Substitutions in a nanobody against a monooxygenase-like protein

The starting design is a 121-residue nanobody that sits across helices, a loop and a strand of its target, an antibiotic biosynthesis monooxygenase-like protein from Sphingomonadales. All structures and binding outcomes here come from computation, not experiment.

Target sequence: MSYTVFATIPVKKEHMDAACNAVAAIVPATRGEEGCIAFEPRRAADGSSTIMIFEEWADRDAFDFHHAQDYTKDVFAKYENWLQSAPELVEVKALEG

Starting nanobody: QWQLVESGGGLVQAGGSLRLSCTASGFLERAILPAWYRQTAGNEREWVAFIIGYDFKGYAKSVKGRFTISRDNAKNTVYLQMNSLKPEDTAVYYCATNLPDEDTGITKKYWGQGTPVTVSS

Here is the predicted structure of the unmutated complex.
Amino acid sequence: MSYTVFATIPVKKEHMDAACNAVAAIVPATRGEEGCIAFEPRRAADGSSTIMIFEEWADRDAFDFHHAQDYTKDVFAKYENWLQSAPELVEVKALEG
Amino acid sequence: QWQLVESGGGLVQAGGSLRLSCTASGFLERAILPAWYRQTAGNEREWVAFIIGYDFKGYAKSVKGRFTISRDNAKNTVYLQMNSLKPEDTAVYYCATNLPDEDTGITKKYWGQGTPVTVSS
Repeated sequence: MSYTVFATIPVKKEHMDAACNAVAAIVPATRGEEGCIAFEPRRAADGSSTIMIFEEWADRDAFDFHHAQDYTKDVFAKYENWLQSAPELVEVKALEG
Repeated sequence: QWQLVESGGGLVQAGGSLRLSCTASGFLERAILPAWYRQTAGNEREWVAFIIGYDFKGYAKSVKGRFTISRDNAKNTVYLQMNSLKPEDTAVYYCATNLPDEDTGITKKYWGQGTPVTVSS
């Protein structure tokens, strides 16, 4: 029973490139976590300063494990100065075809 | 439907402390990003603090080091401990989180009614 979310991270425009670099830097470590099925950060194509992440975790505990990692905490420590607003998370389910 | 109810606001002198509570009507541990916001008259709500998962907490620069967000899932409650309060902290404080709608299952953002905080100089 996987736990799948779309994260939306509104960033102050002047910090967008730094924010993208910070999350991109943790992609290999994040994908190496035993419970990580997918971790796919994207930036909005419309020019808005929004990072969007498709995330799939083995379960909720895997999601919580990811957020306990030092590399994840380090990204969010930087983000405290860069966020326009709190992140948004939406749980989603796969469409079956 | 989900309800979030804030309490603990009031009048306090500068340098004082308040603890805000936000109690959810259902299982708060289903909430993956509880947050506090505040709003002064004529302005948009601004984020104050959030929790992701159990342990990660983020704070706005203006409150970092003075405010602490925490959650107690057994009590379905999110807290905001506000220390070293300043007149600039005067606002209506709102809690918010994303939760699946009990009827549709679609994740929505739910807001509390707000609790006013006044910090006198």

Numbering runs sequentially along each chain, with no antibody scheme, and residues belong to the binder unless assigned to the target. Of the three binding loops, CDR1 meets target Pro87 and Leu89, CDR2 spreads over target Phe63, Phe76 and their neighbours, and CDR3 reaches the target strand at Glu88 and Val90. From the framework, Trp47 rests against target Leu83 and Ser85, Lys64 forms a salt bridge with target Glu80, and Arg71 lies near the like charge of target Arg60. Each mutant is built on the best design so far, called the template.

The first mutant has asparagine in place of Tyr54, which touches target Asp64, and isoleucine in place of Thr107, which touches target Val90. Would it be expected to bind less well than the template?

No, about as well, so the template stays. Ile107 still meets target Val90, while Asn54 has no lasting partner, suggesting that the tyrosine contributes little.

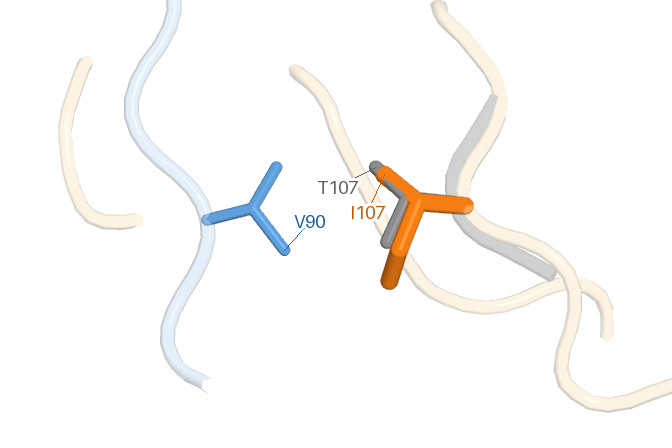
Isoleucine (new, orange) in place of Thr107 (old, gray) beside target Val90 (blue), with the old binder laid onto the new pose. Throughout, dashed lines are the polar contacts of just the one model drawn; the description keeps to bonds found in a majority of the models.

In the template, Tyr54 touches target Asp64, Phe56 lies against target Lys73 and Phe76, and Lys109 forms a salt bridge with target Glu88. With arginine, lysine and phenylalanine in their respective places, how does predicted binding compare?

It is far worse, and the mutant is dropped. No reliable pose emerges. The loss of the charge facing target Glu88 may contribute, but the substitutions cannot be separated.

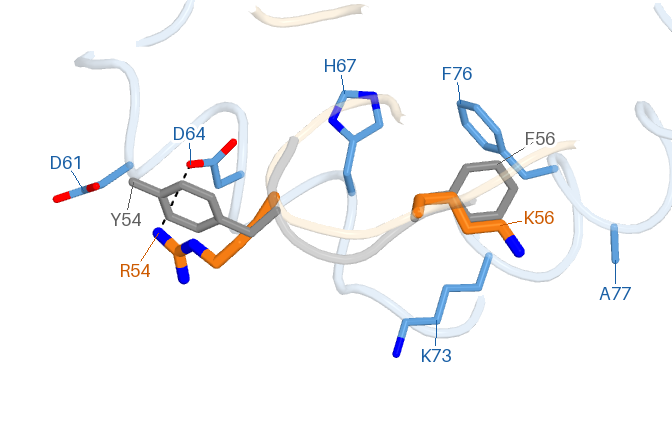
Lysine in place of Phe56 and arginine in place of Tyr54, with target Asp64, His67, Lys73 and Phe76.

Now take only arginine in place of Phe56, the neighbour of target Lys73 and Phe76. Where does this mutant stand against the template in modelled binding?

Level with it, and the template is kept. Arg56 retains both neighbours and hydrogen bonds to the backbone of target Phe76. Elsewhere, CDR3 gains hydrogen bonds to the target strand while some nonpolar contacts disappear. Arginine's long stem can probably stand in for the ring.

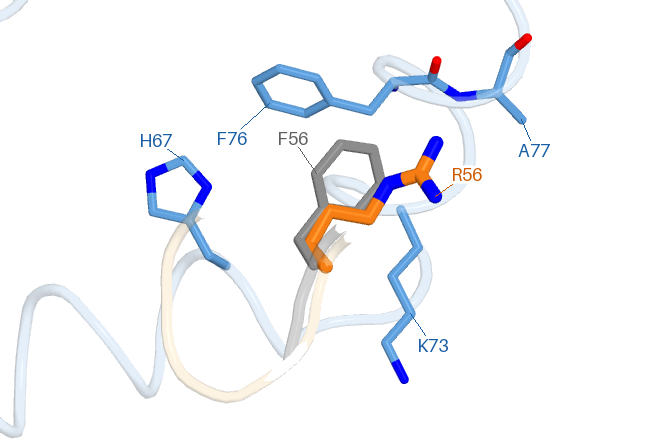
Arginine in place of Phe56, with target His67, Lys73, Phe76 and Ala77.

Consider valine in place of Leu33, which contacts target Pro87 and Leu89, with glutamate in place of Gly53, which grazes target Phe63 and Asp64. Is this a predicted improvement or regression?

A regression, so neither is kept. Val33 no longer reaches target Pro87, and Ile52 loses target Phe63 and His67. Glu53 forms a salt bridge with target Arg60 but sits near the negative target Asp64. Poorer packing, repulsion or both may outweigh the new bridge.

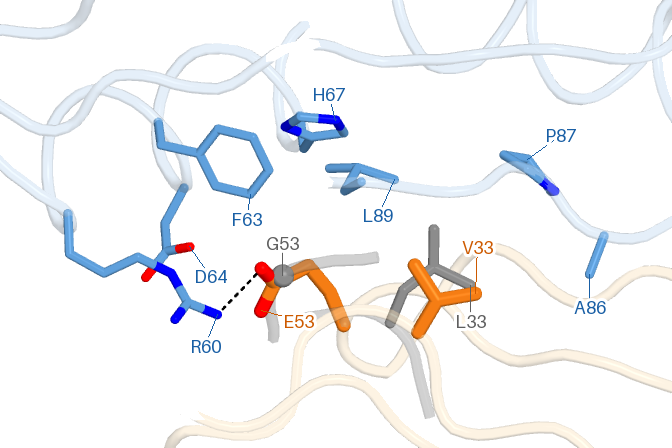
Valine in place of Leu33 and glutamate in place of Gly53, with target Arg60, Asp64, Pro87 and Leu89.

Lys109 in CDR3 lies against target Glu88 and pairs with its charge. If we put tyrosine in place of Lys109, do we lose predicted affinity?

Yes, computed affinity falls, and lysine stays. The mutant cannot be placed with confidence. Since this substitution stands alone, it suggests that the salt bridge, which a neutral ring cannot make, is useful.

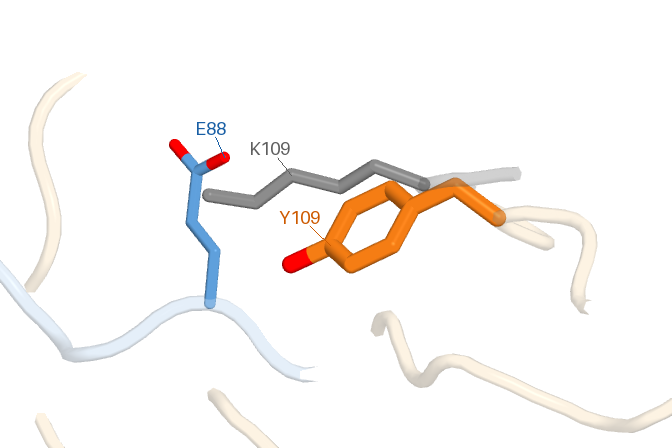
Tyrosine in place of Lys109, with target Glu88.

Phe50 in CDR2 nestles against target Leu83, Ala86 and Pro87, while Gly58 just brushes target Glu80. Would a mutant with arginine in place of each be expected to bind less well than the template?

Yes, far less well, and it is discarded. Its pose is uncertain. A plausible cause is the charge introduced where Phe50 covers a nonpolar loop, although Arg58 may share the blame.

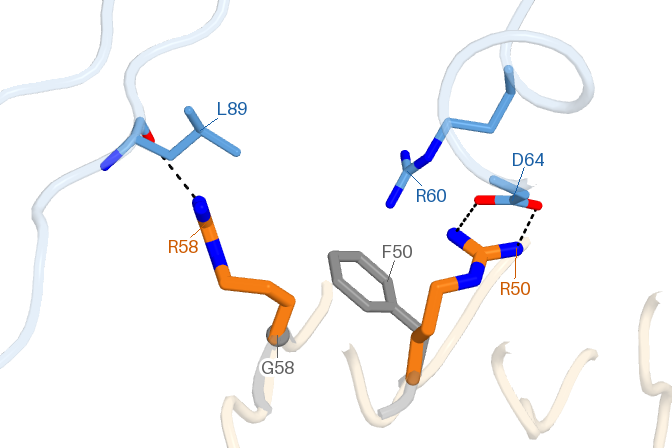
Arginine in place of both Phe50 and Gly58, with target Arg60, Asp64 and Leu89 and the old binder laid onto the new pose.

Another mutant has leucine in place of Gly58, which grazes target Glu80, and threonine in place of Asn98, a CDR3 residue skimming target Glu88 and Leu89. How does its computed binding compare with the template's?

It is far better, and this becomes the template. Leu58 lies against target Phe76 and Glu80, whereas Thr98 only brushes target Leu89 and Thr107 leaves target Val90. Filling the space beside the target helix is the likelier explanation, though neither substitution is tested alone.

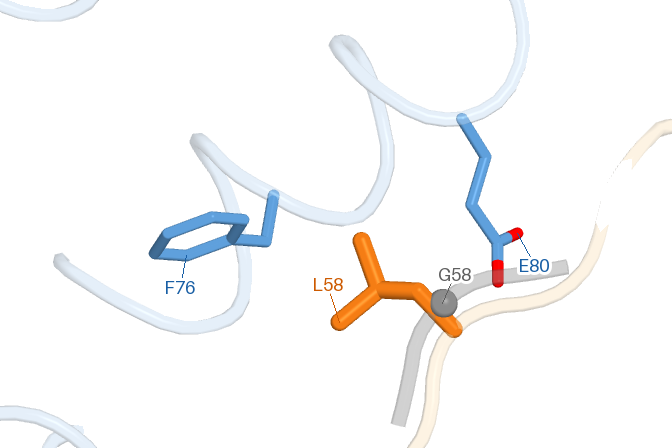
Leucine in place of Gly58, with target Phe76 and Glu80.

Next come aspartate in place of Phe50, which covers target Leu83, Ala86 and Pro87, and alanine in place of Leu58, which meets target Phe76 and Glu80. Where does this mutant stand in predicted binding?

Far behind the template, which is retained. There is no dependable pose to inspect, but both substitutions remove hydrophobic bulk, and burying aspartate against the target loop would probably be costly.

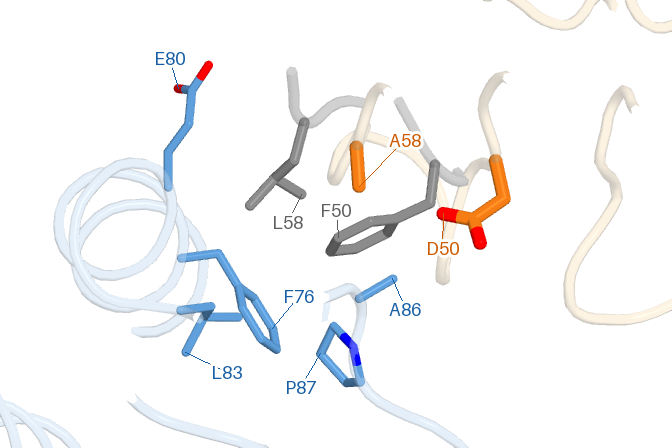
Aspartate in place of Phe50 and alanine in place of Leu58, with target Phe76, Glu80, Leu83, Ala86 and Pro87.

Ile32 in CDR1 now touches target Tyr3 and Leu89. In modelled binding, is valine in place of Ile32 an improvement or a regression?

An improvement, and Val32 enters the template. It keeps target Leu89 and exchanges target Tyr3 for target Phe63, while Arg71 is no longer close to target Arg60. The shorter, still nonpolar side chain may let the loop settle more comfortably.

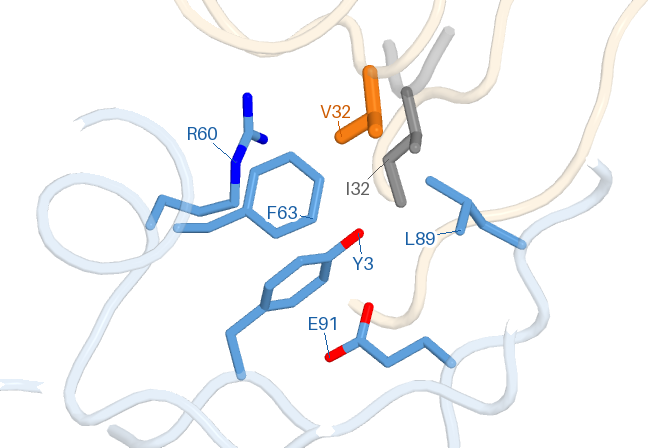
Valine in place of Ile32, with target Tyr3, Phe63 and Leu89.

The backbone of Ala31 in CDR1 hydrogen bonds to target Arg60, and Thr107 now hydrogen bonds to target Glu91 through both backbone and side chain. If we put leucine in place of Ala31 and isoleucine in place of Thr107, do we lose predicted affinity?

Yes, it falls steeply, so the template stands. No convincing pose is found. Leucine may crowd the interface, or threonine's hydroxyl may matter more now than in the starting design, which tolerates isoleucine.

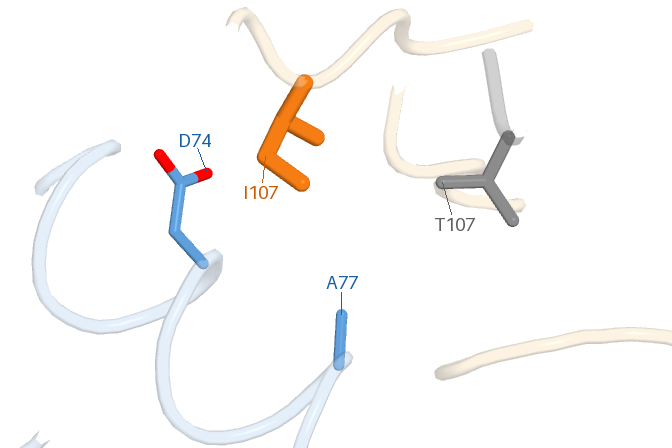
Isoleucine in place of Thr107, with target Asp74 and Ala77 and the old binder laid onto the new pose.

Suppose isoleucine in place of Thr107, the partner of target Glu91, comes with threonine in place of Val32, which touches target Phe63 and Leu89. Would this mutant be expected to bind less well?

Yes, far less well, and it is set aside. Thr32 hydrogen bonds to the backbone of target Leu89 but loses target Phe63. Ile107 trades the bonds to target Glu91 for contact with target Val90, and Arg71 again nears target Arg60. Ile107 is suspect because the previous mutant shares it, but polarity at position 32 could also hurt.

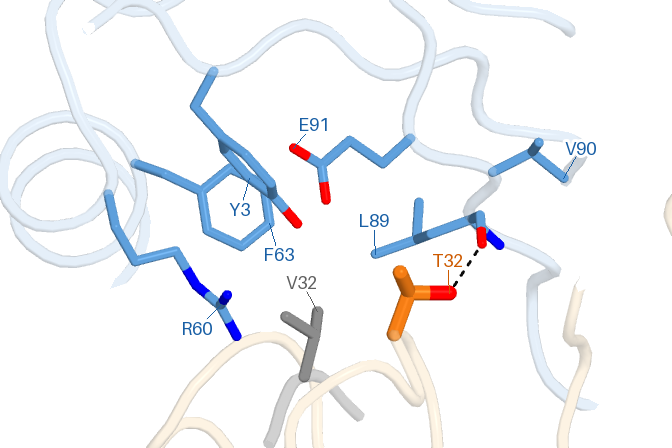
Threonine in place of Val32, with target Phe63, Leu89, Val90 and Glu91.

Phe56 contacts target Lys73 and Phe76, and Leu58 contacts target Phe76 and Glu80. With leucine in place of Phe56 and valine in place of Leu58, how does predicted binding compare with the template's?

It is better, and both are carried forward. The old contacts persist and Leu56 adds target His67, although Arg71 returns to the vicinity of target Arg60. Together, the smaller hydrophobic side chains may fit around target Phe76 more neatly.

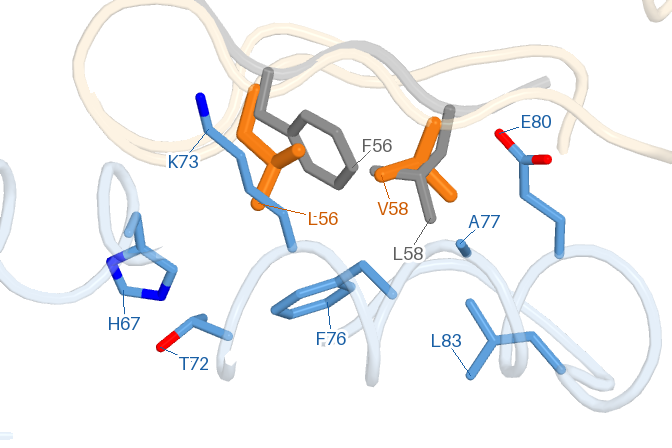
Leucine in place of Phe56 and valine in place of Leu58, with target His67, Lys73, Phe76 and Glu80.

Pro34 in CDR1 has no lasting target contact, Gly53 skims target Phe63, Asp64 and His67, and Ile106 in CDR3 touches target Glu91 and Lys93. With valine, arginine and leucine in their respective places, where does the mutant stand in computed binding?

Ahead, and it becomes the template. Arg53 lies along target Arg60, Phe63 and Asp64, forming a salt bridge with the aspartate despite the like charge nearby. Framework Tyr37 gains a hydrogen bond to the backbone of target Ala86, while Ala31 loses its bond to target Arg60. Neither Val34 nor Leu106 steadily touches the target, so Arg53 is the most visible explanation, but indirect effects remain possible.

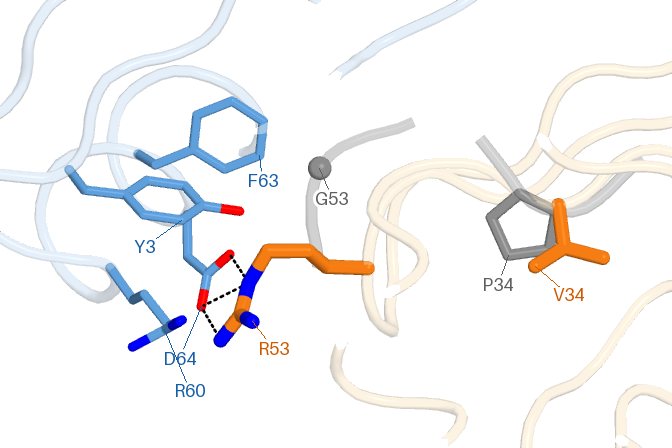
Arginine in place of Gly53 and valine in place of Pro34, with target Arg60, Phe63 and Asp64 and the old binder laid onto the new pose.

Val32 meets target Phe63 and Leu89, Leu56 meets target His67 and Phe76, and Val58 also meets target Phe76. Is a mutant with isoleucine, phenylalanine and asparagine in their respective places a predicted improvement or regression?

Neither; it performs on par, and the template is unchanged. Ile32 adds target Val5, Val90 and Glu91, Phe56 adds target Lys73, and Asn58 adds target Glu80, while Ile52 loses target His67. Broader contact does not raise predicted affinity here, and opposing effects may cancel.

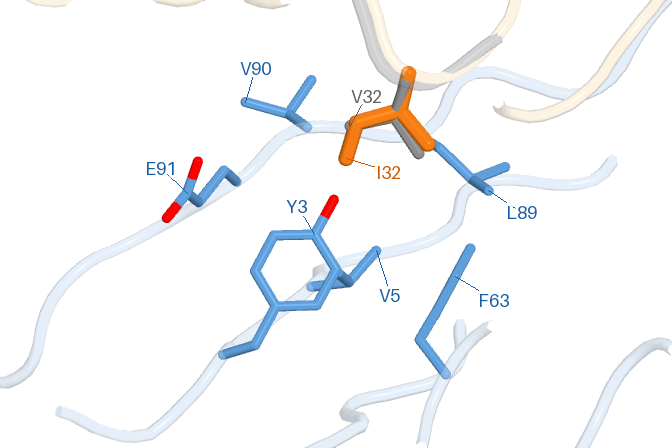
Isoleucine in place of Val32, with target Val5, Phe63, Leu89, Val90 and Glu91.

Phe50 now touches target Phe76, Leu83, Ala86 and Pro87, and Thr98 rests against target Glu88 and Val90. If we put leucine in place of Phe50 and tyrosine in place of Thr98, do we lose modelled affinity?

Yes, a great deal, and neither is adopted. Leu50 keeps only target Ala86, Tyr98 keeps only target Glu88, and Lys109 loses its salt bridge. Leucine seems too small to span the patch, and the bulky tyrosine may disturb the charge pair.

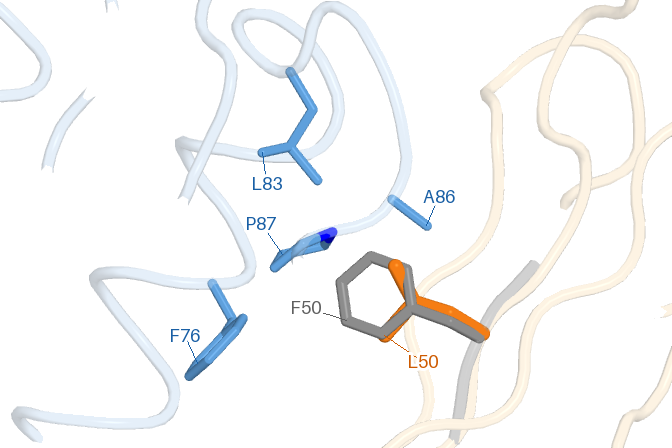
Leucine in place of Phe50, with target Phe76, Leu83, Ala86 and Pro87.

Ala35 in CDR1 lightly touches target Ala86, and Tyr59 in CDR2 grazes target Glu80. Would a mutant with tyrosine in place of Ala35 and asparagine in place of Tyr59 be expected to bind less well?

Yes, far less well, so the template remains. Tyr35 contacts target Ala86 and hydrogen bonds to the backbone of target Pro87, but Tyr37 and Leu33 lose their respective holds on those residues. Asn59 still only grazes target Glu80. The new ring probably displaces more useful contacts than it supplies.

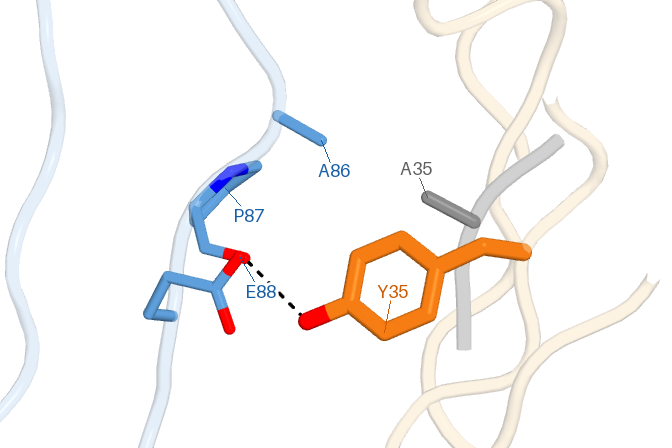
Tyrosine in place of Ala35, with target Ala86, Pro87 and Glu88.

With histidine in place of Tyr59, which scarcely reaches target Glu80, how does predicted binding compare with the template's?

It is comparable, and tyrosine stays. His59 makes the same marginal contact, so this side chain appears to matter little at the interface.

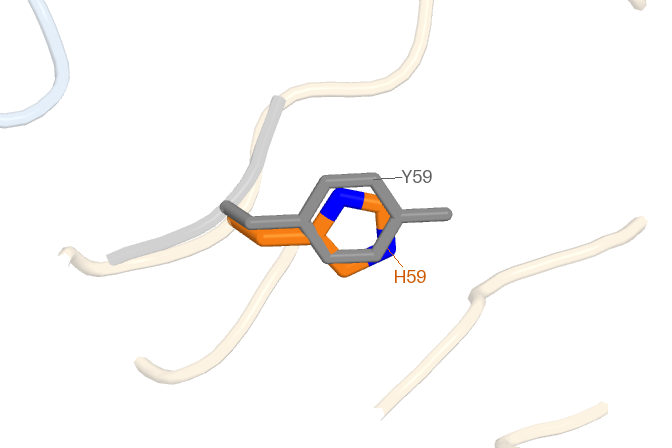
Histidine in place of Tyr59, with no target residue near enough to be drawn.

The best design overall carries Val32, Val34, Arg53, Leu56, Val58, Thr98 and Leu106. It is predicted to bind far better than the starting design, and its interface is modelled with confidence.

Final nanobody: QWQLVESGGGLVQAGGSLRLSCTASGFLERAVLVAWYRQTAGNEREWVAFIIRYDLKVYAKSVKGRFTISRDNAKNTVYLQMNSLKPEDTAVYYCATTLPDEDTGLTKKYWGQGTPVTVSS

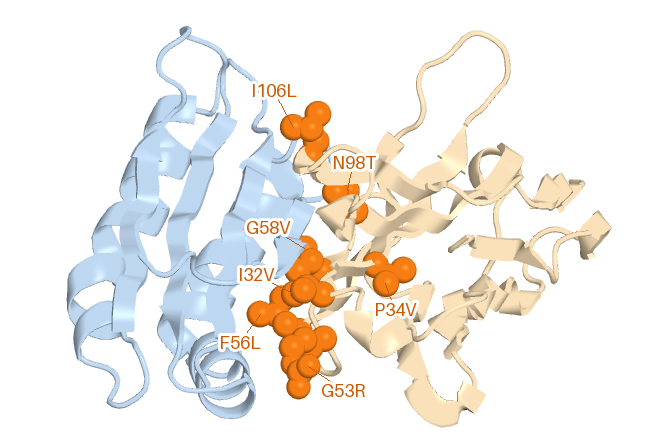
The whole final complex, with the target pale blue, the binder pale orange and side chains that differ from the start as orange spheres.

For this target, the predictions favor hydrophobic cover over target Phe63, Phe76, Leu83, Ala86, Pro87 and Leu89. The binder supplies it with an aromatic Phe50 and aliphatic residues at 32, 33 and 52. Leucine at 56 and valine at 58 work well together, though both positions tolerate some polar alternatives, and 58 seems to benefit from a side chain that reaches target Phe76. Framework Tyr37 and Trp47 add hydrogen bonds to the target loop's backbone.

Around that core, the predictions favor positive side chains facing the target's acids: Arg53 at target Asp64, Lys64 at target Glu80 and Lys109 at target Glu88. They disfavor an aromatic residue at 109. With less certainty, because the substitutions come in combinations, they also disfavor charged or smaller residues at 50, glutamate at 53, a polar residue at 32, a shorter one at 33, bulk at 31, 35 or 98, and removing the hydroxyl of Thr107 when it bonds to target Glu91.